# Nanobody substitutions against a HicB-like antitoxin

The target is a HicB-like antitoxin of toxin-antitoxin system domain-containing protein from Bacteroidales.

Target sequence: MGTISIIIERADDGTYGAYAENVPGIYGMGRTAAEVKQSIRDAIDTVKESLDTPPPAVLLGDYELAFHYATAEIYS

Starting nanobody, numbered sequentially along the chain: QLQLVESGGGLVQAGGSMRLSCAASGTIDIISWGWHRQAPGKQRELVAKIYGTNTLYDDSVKGRFTISRDNTKNTVYLQMNSLKVEDTAVYYCAASEPRPFANEYWGQGTQVTVSS

Every structure and binding effect described here is a computational prediction, not a measurement.

## The CDR loops and the target's strands

Problem: What do the binder substitutions K49->S, Y51->E and L56->F mean for target engagement?

Solution: Engagement is predicted to be far weaker. In the starting CDR2, K49 forms a salt bridge with target D13, Y51 lies against target G17, A18 and Y27 to M29, and L56 meets target T15, M29 and R31. The candidate has no reliable pose, but losing a positive charge and putting an acid on a largely nonpolar patch are both plausible costs. The start remains the best design so far.

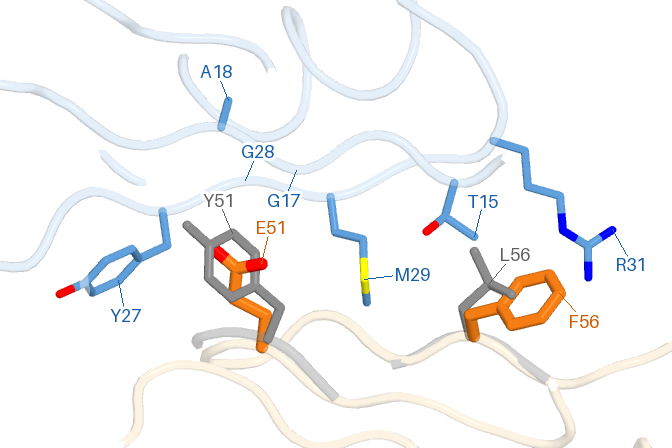
Y51->E and L56->F are overlaid on the earlier pose, with old side chains gray, new ones orange, and target residues including T15, Y27 and M29 blue. Dashes in these pictures mark polar contacts in a single prediction; only those that persist from model to model count as bonds in the text.

Problem: Do I31->D, K49->L and R99->Y weaken the interaction with the target?

Solution: Yes, the predicted interaction is much weaker, and the candidate is dropped. Originally, I31 in CDR1 rests on target Y27, and R99 in CDR3 on target Y19. The new arrangement is uncertain, though leucine cannot replace the salt bridge from binder K49 to target D13.

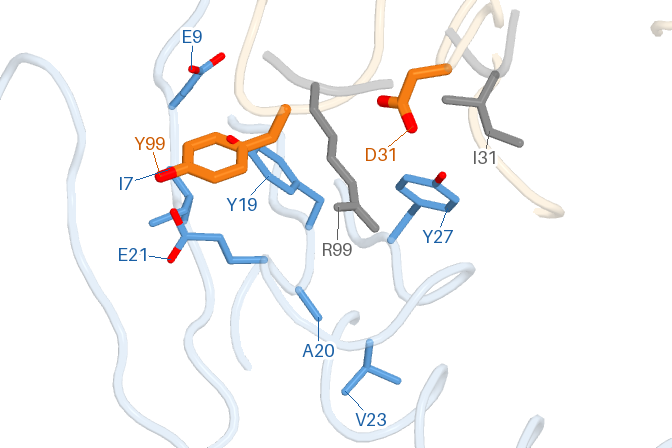
R99->Y and I31->D are overlaid on the earlier pose near target Y19, E21 and Y27.

Problem: After P98->A and A102->S, does binding go down?

Solution: Yes, predicted binding goes down, so the start stays. Both CDR3 residues originally only graze the target, P98 at Y27 and A102 at E9. The candidate cannot be placed confidently, and those slight contacts do not explain the loss.

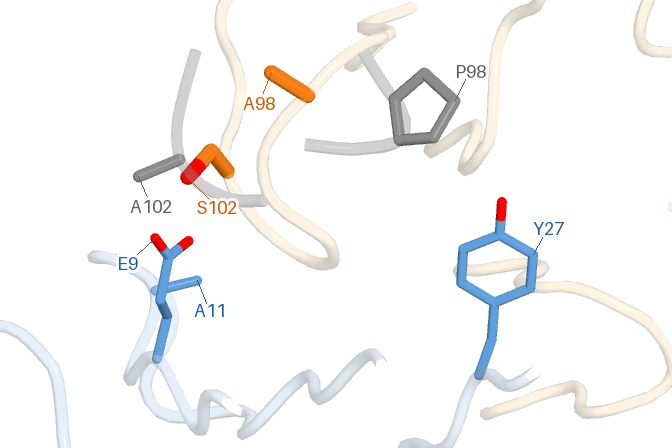
P98->A and A102->S are overlaid on the earlier pose beside target E9, A11 and Y27.

Problem: Should I expect I50->V and G52->V to leave binding intact, or change it?

Solution: Expect it to stay about intact. Binder V50 only brushes target M29, as isoleucine does. V52 gains packing on target Y27, while binder L46 and L56 lose contact with target D13 and T15, respectively. These effects may cancel, and neither substitution is kept.

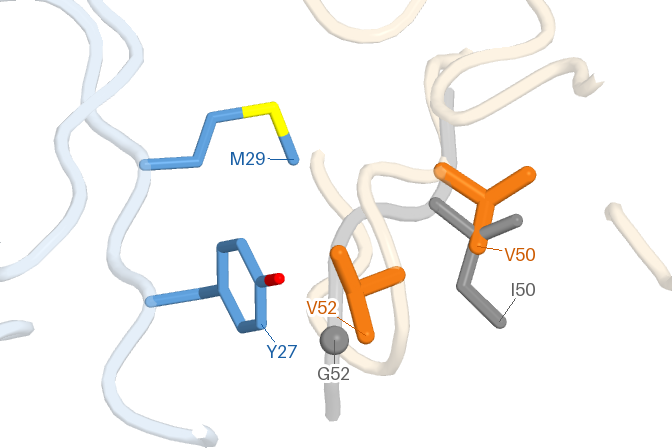
G52->V and I50->V are shown with target Y27 and M29.

Problem: Does the candidate with Y51->H, G52->M and T55->N enhance binding?

Solution: No, it reduces predicted binding and is set aside. Binder G52 and T55 hardly reach the target, whereas Y51 spreads across its strands. A smaller, more polar histidine may cover that surface less well, although there is no dependable pose to confirm this.

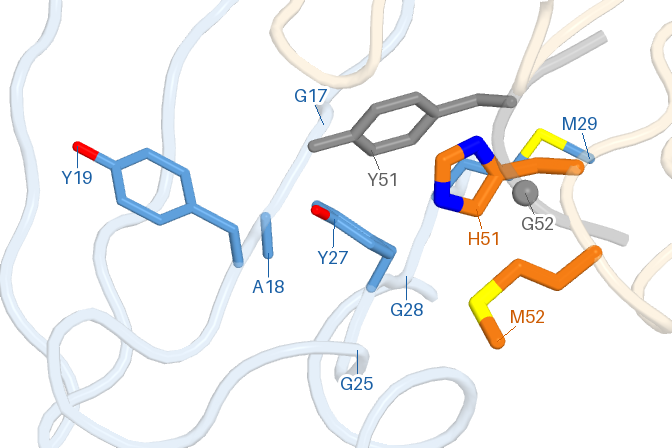
Y51->H and G52->M appear near target G17, A18, Y27 and M29.

Problem: Is the binder worse after L56->N and P98->Y than the best design so far?

Solution: Yes, it is predicted to bind far worse, and the start is retained. No trustworthy pose emerges. Polar asparagine may be a poor substitute for leucine against target T15, M29 and R31, and a bulky tyrosine may disturb CDR3.

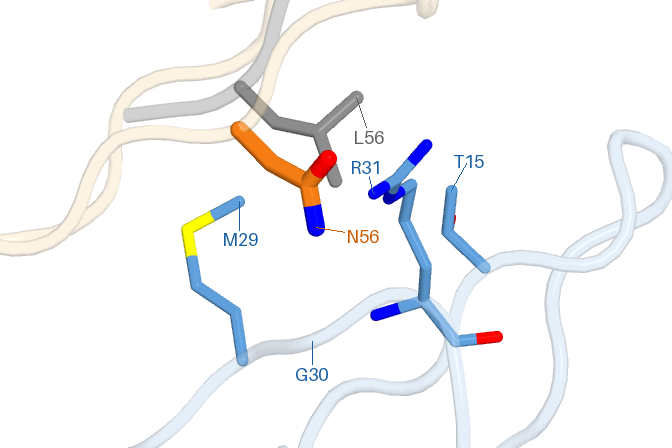
L56->N is shown with target T15, M29, G30 and R31.

## Binder position 54 and CDR3

Problem: How do N54->A, P100->S and A102->S affect target engagement?

Solution: Engagement is predicted to be far stronger, and this becomes the best design so far. Binder A54 still rests on target G28 and M29 but gives up the hydrogen bond to S39. In CDR3, S102 gains a hydrogen bond to target E9, N103 gains one to target D13, and F101 reaches target T15. S100 itself only skims target E9, so replacing the rigid proline may act by letting the loop settle differently.

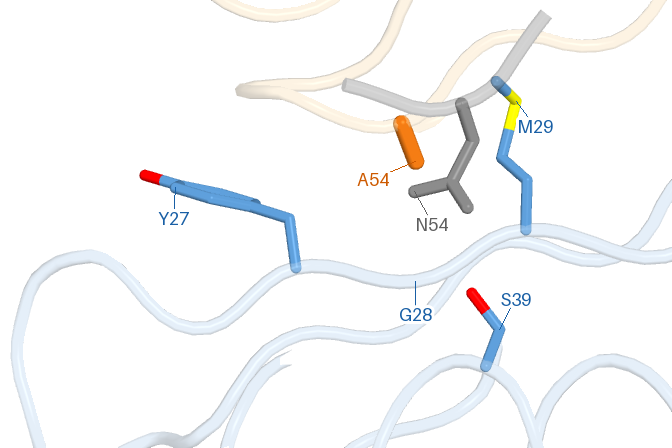
N54->A is shown with target Y27, G28, M29 and S39.

Problem: Do A54->N and P98->A weaken the interaction?

Solution: No, the modelled interaction tightens, and both are kept. The restored binder N54 hydrogen-bonds to target S39 and the backbone of Y27, which alanine's side chain cannot do. Binder R99 also reaches target Y27, while position 98 makes no stable contact before or after.

This design differs from the earlier P98->A, A102->S candidate only by P100->S. That candidate ranks below the start and this one well above it, so serine at 100 appears valuable in this background.

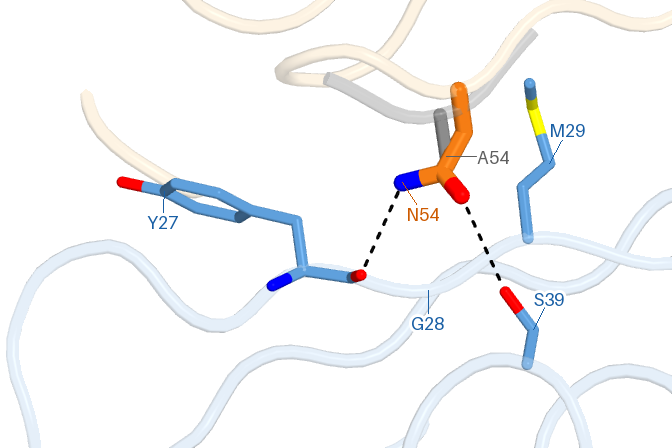
A54->N is shown with target Y27, G28, M29 and S39.

## Around the target's T15 and M29

Problem: Does binding go down after G52->N, T55->S and L56->Y?

Solution: Yes, computed binding goes down, and none is kept. Binder N52 gains packing on target Y27 and S55 stays peripheral, but Y56 loses leucine's contacts with target T15 and G30. Hydrogen bonds from binder N54 to target S39 and from the binder's Y57 backbone to target R31 also vanish, suggesting that CDR2 sits less snugly.

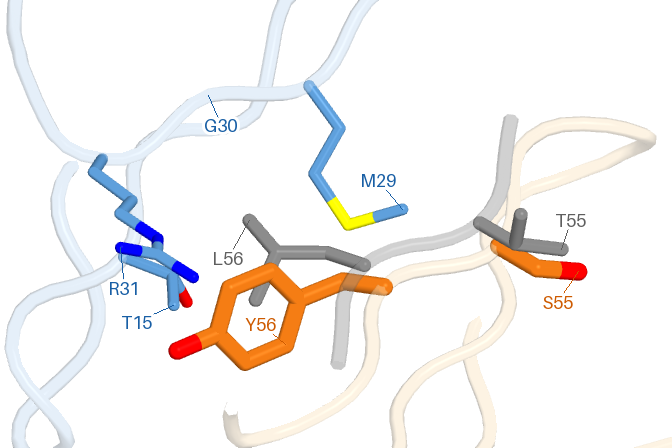
L56->Y and T55->S appear beside target T15, M29, G30 and R31.

Problem: Should I expect Y51->T and N54->S to change binding, or leave it intact?

Solution: Expect a large change for the worse, so neither carries forward. Both shorter side chains hold on to target M29 alone, giving up contacts with G17, A18, Y27, G28 and S39. Binder F101 shifts toward target A18, Y19 and Y27 and loses its backbone hydrogen bond to E9, perhaps drawn into the space that tyrosine vacates.

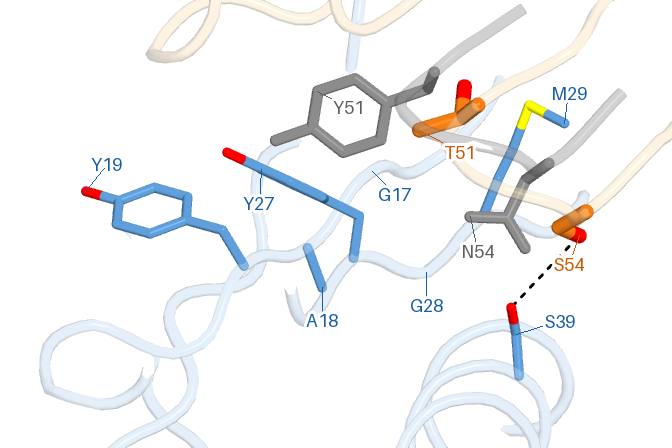
Y51->T and N54->S are shown near target G17, A18, Y27, M29 and S39.

Problem: Does the combination of I31->T, T55->I and F101->W enhance binding?

Solution: No, predicted binding falls sharply, and the candidate is dropped. Binder T31 still meets target Y27, and I55 remains marginal. W101 keeps phenylalanine's contacts and adds hydrogen bonds to target T15, but binder K49 loses both its hold on T15 and its salt bridge with target D13. The larger ring may crowd out the lysine.

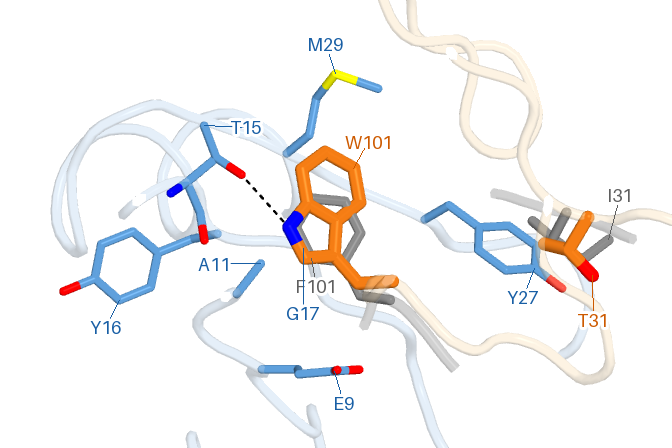
F101->W and I31->T appear with target E9, T15, Y27 and M29.

Problem: With Y51->A, L56->D and R99->S, is the binder worse than the best design so far?

Solution: Yes, it is expected to bind far worse and is not kept. Its pose is unresolved, but the substitutions remove the ring covering the target's strands, place a charge beside target M29, and shorten the side chain that reaches target Y19, E21 and Y27. Any of these could contribute.

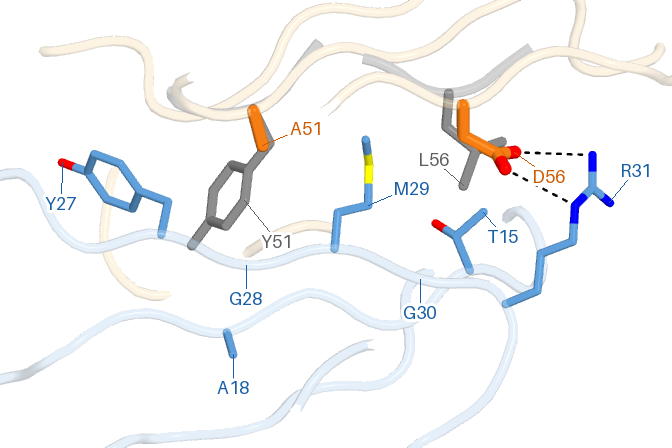
L56->D and Y51->A are shown near target T15, A18, Y27, M29 and R31.

Problem: What consequence do G52->Y, F101->Y and S102->A have for target engagement?

Solution: The prediction is stronger engagement, making this the best design so far. Binder Y52 lies against target G25 and Y27, where glycine offers almost nothing. Y101 preserves the ring's packing and adds a hydrogen bond to target T15. Binder K49 lets go of T15 but, unlike in the tryptophan candidate, keeps its salt bridge. A102 retains the bond to target E9, which runs through backbone. Either tyrosine, or both, may account for the gain.

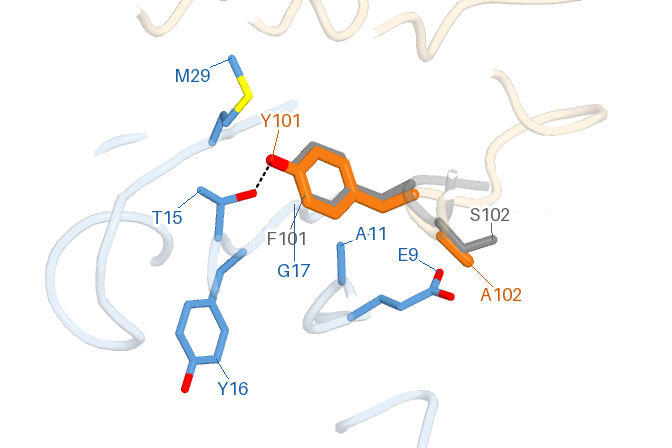
F101->Y and S102->A appear with target E9, A11, T15, Y16, G17 and M29.

## Binder position 56 and the surrounding loops

Problem: Do L56->S and N103->H weaken the interaction?

Solution: Yes, they greatly weaken the predicted interaction and are discarded. The small S56 touches target M29 but no longer T15, G30 or R31. H103 loses asparagine's hydrogen bond to target D13 and merely brushes D12. New hydrogen bonds elsewhere, including binder Y51 to target E9, apparently do not compensate.

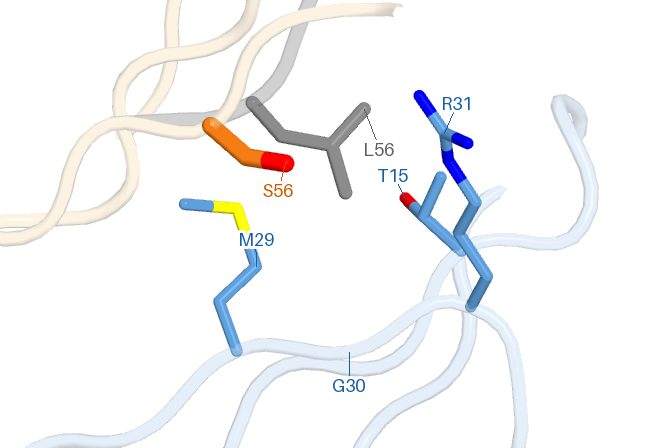
L56->S is shown with target T15, M29, G30 and R31.

Problem: After N54->L, L56->I and R99->I, does binding decline?

Solution: Yes, modelled binding declines, and the best design so far is unchanged. Binder L54 and I99 still pack against the target, but the hydrogen bonds to its backbone at Y27, A20 and E21 are gone, as expected for nonpolar side chains. I56 loses target G30 and R31, suggesting that shape matters there as well as hydrophobicity.

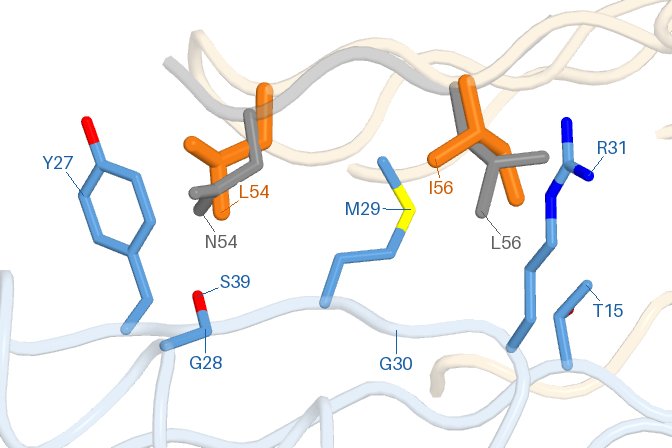
N54->L and L56->I appear near target T15, Y27, M29, R31 and S39.

Problem: Should I expect binding to stay intact with Y52->Q and L56->W, or to change?

Solution: Expect a change for the worse, so neither is adopted. Binder Q52 keeps target Y27 but loses G25, and W56 loses target G30 despite its size. Both may fit their surfaces less closely than the residues they replace.

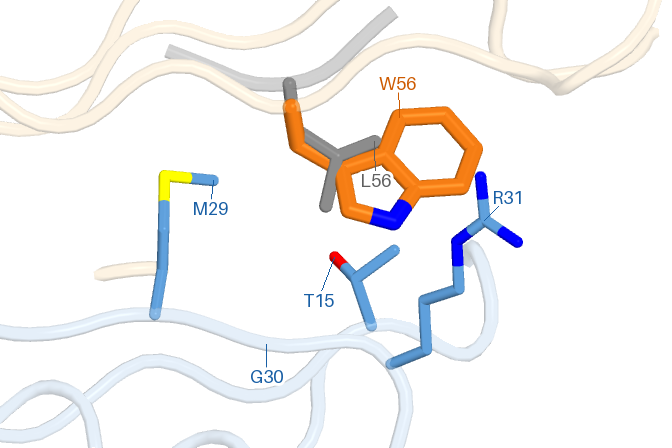
L56->W is shown with target T15, M29, G30 and R31.

## The whole interface

The best design overall carries G52->Y, P98->A, P100->S and F101->Y. It is predicted to bind far better than the start, with a confidently modelled interface.

Final sequence: QLQLVESGGGLVQAGGSMRLSCAASGTIDIISWGWHRQAPGKQRELVAKIYYTNTLYDDSVKGRFTISRDNTKNTVYLQMNSLKVEDTAVYYCAASEARSYANEYWGQGTQVTVSS

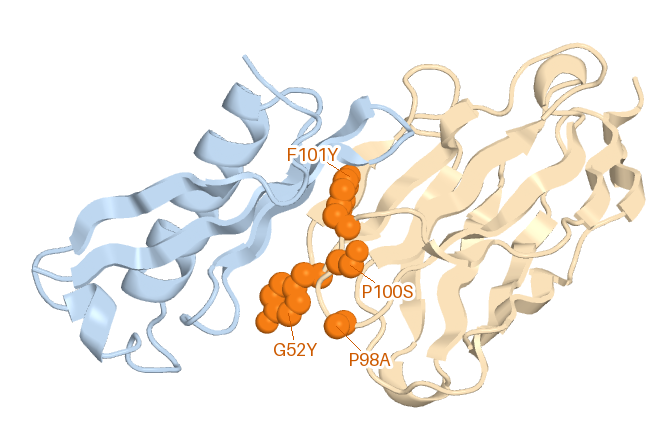
The final complex shows the target in pale blue and the binder in pale orange, with side chains that differ from the start as orange spheres.

The predictions favor aromatic rings across the target's strands: binder Y51 over G17, A18, Y27 and M29, binder Y52 at G25 and Y27, and binder Y101 along E9, A11 and T15 to G17. They also favor leucine at 56, against target T15 and M29 to R31. Every candidate that replaces Y51 or L56 fares worse, though always alongside other substitutions.

Around this core, the favored design pairs binder K49 with target D13 and binder D59 with target R31. Binder N54 and R99 supply hydrogen bonds to the target's backbone, and N103 supplies one to target D13. Serine is preferred to proline at 100, possibly through its effect on the shape of CDR3.

The predictions argue against small or acidic residues at 51 and 56, bulky rings at 56, and replacing the polar side chains at 54 and 99 with large nonpolar ones. They also caution against tryptophan at 101, whose extra hydrogen bonds appear in a candidate that loses the K49 salt bridge.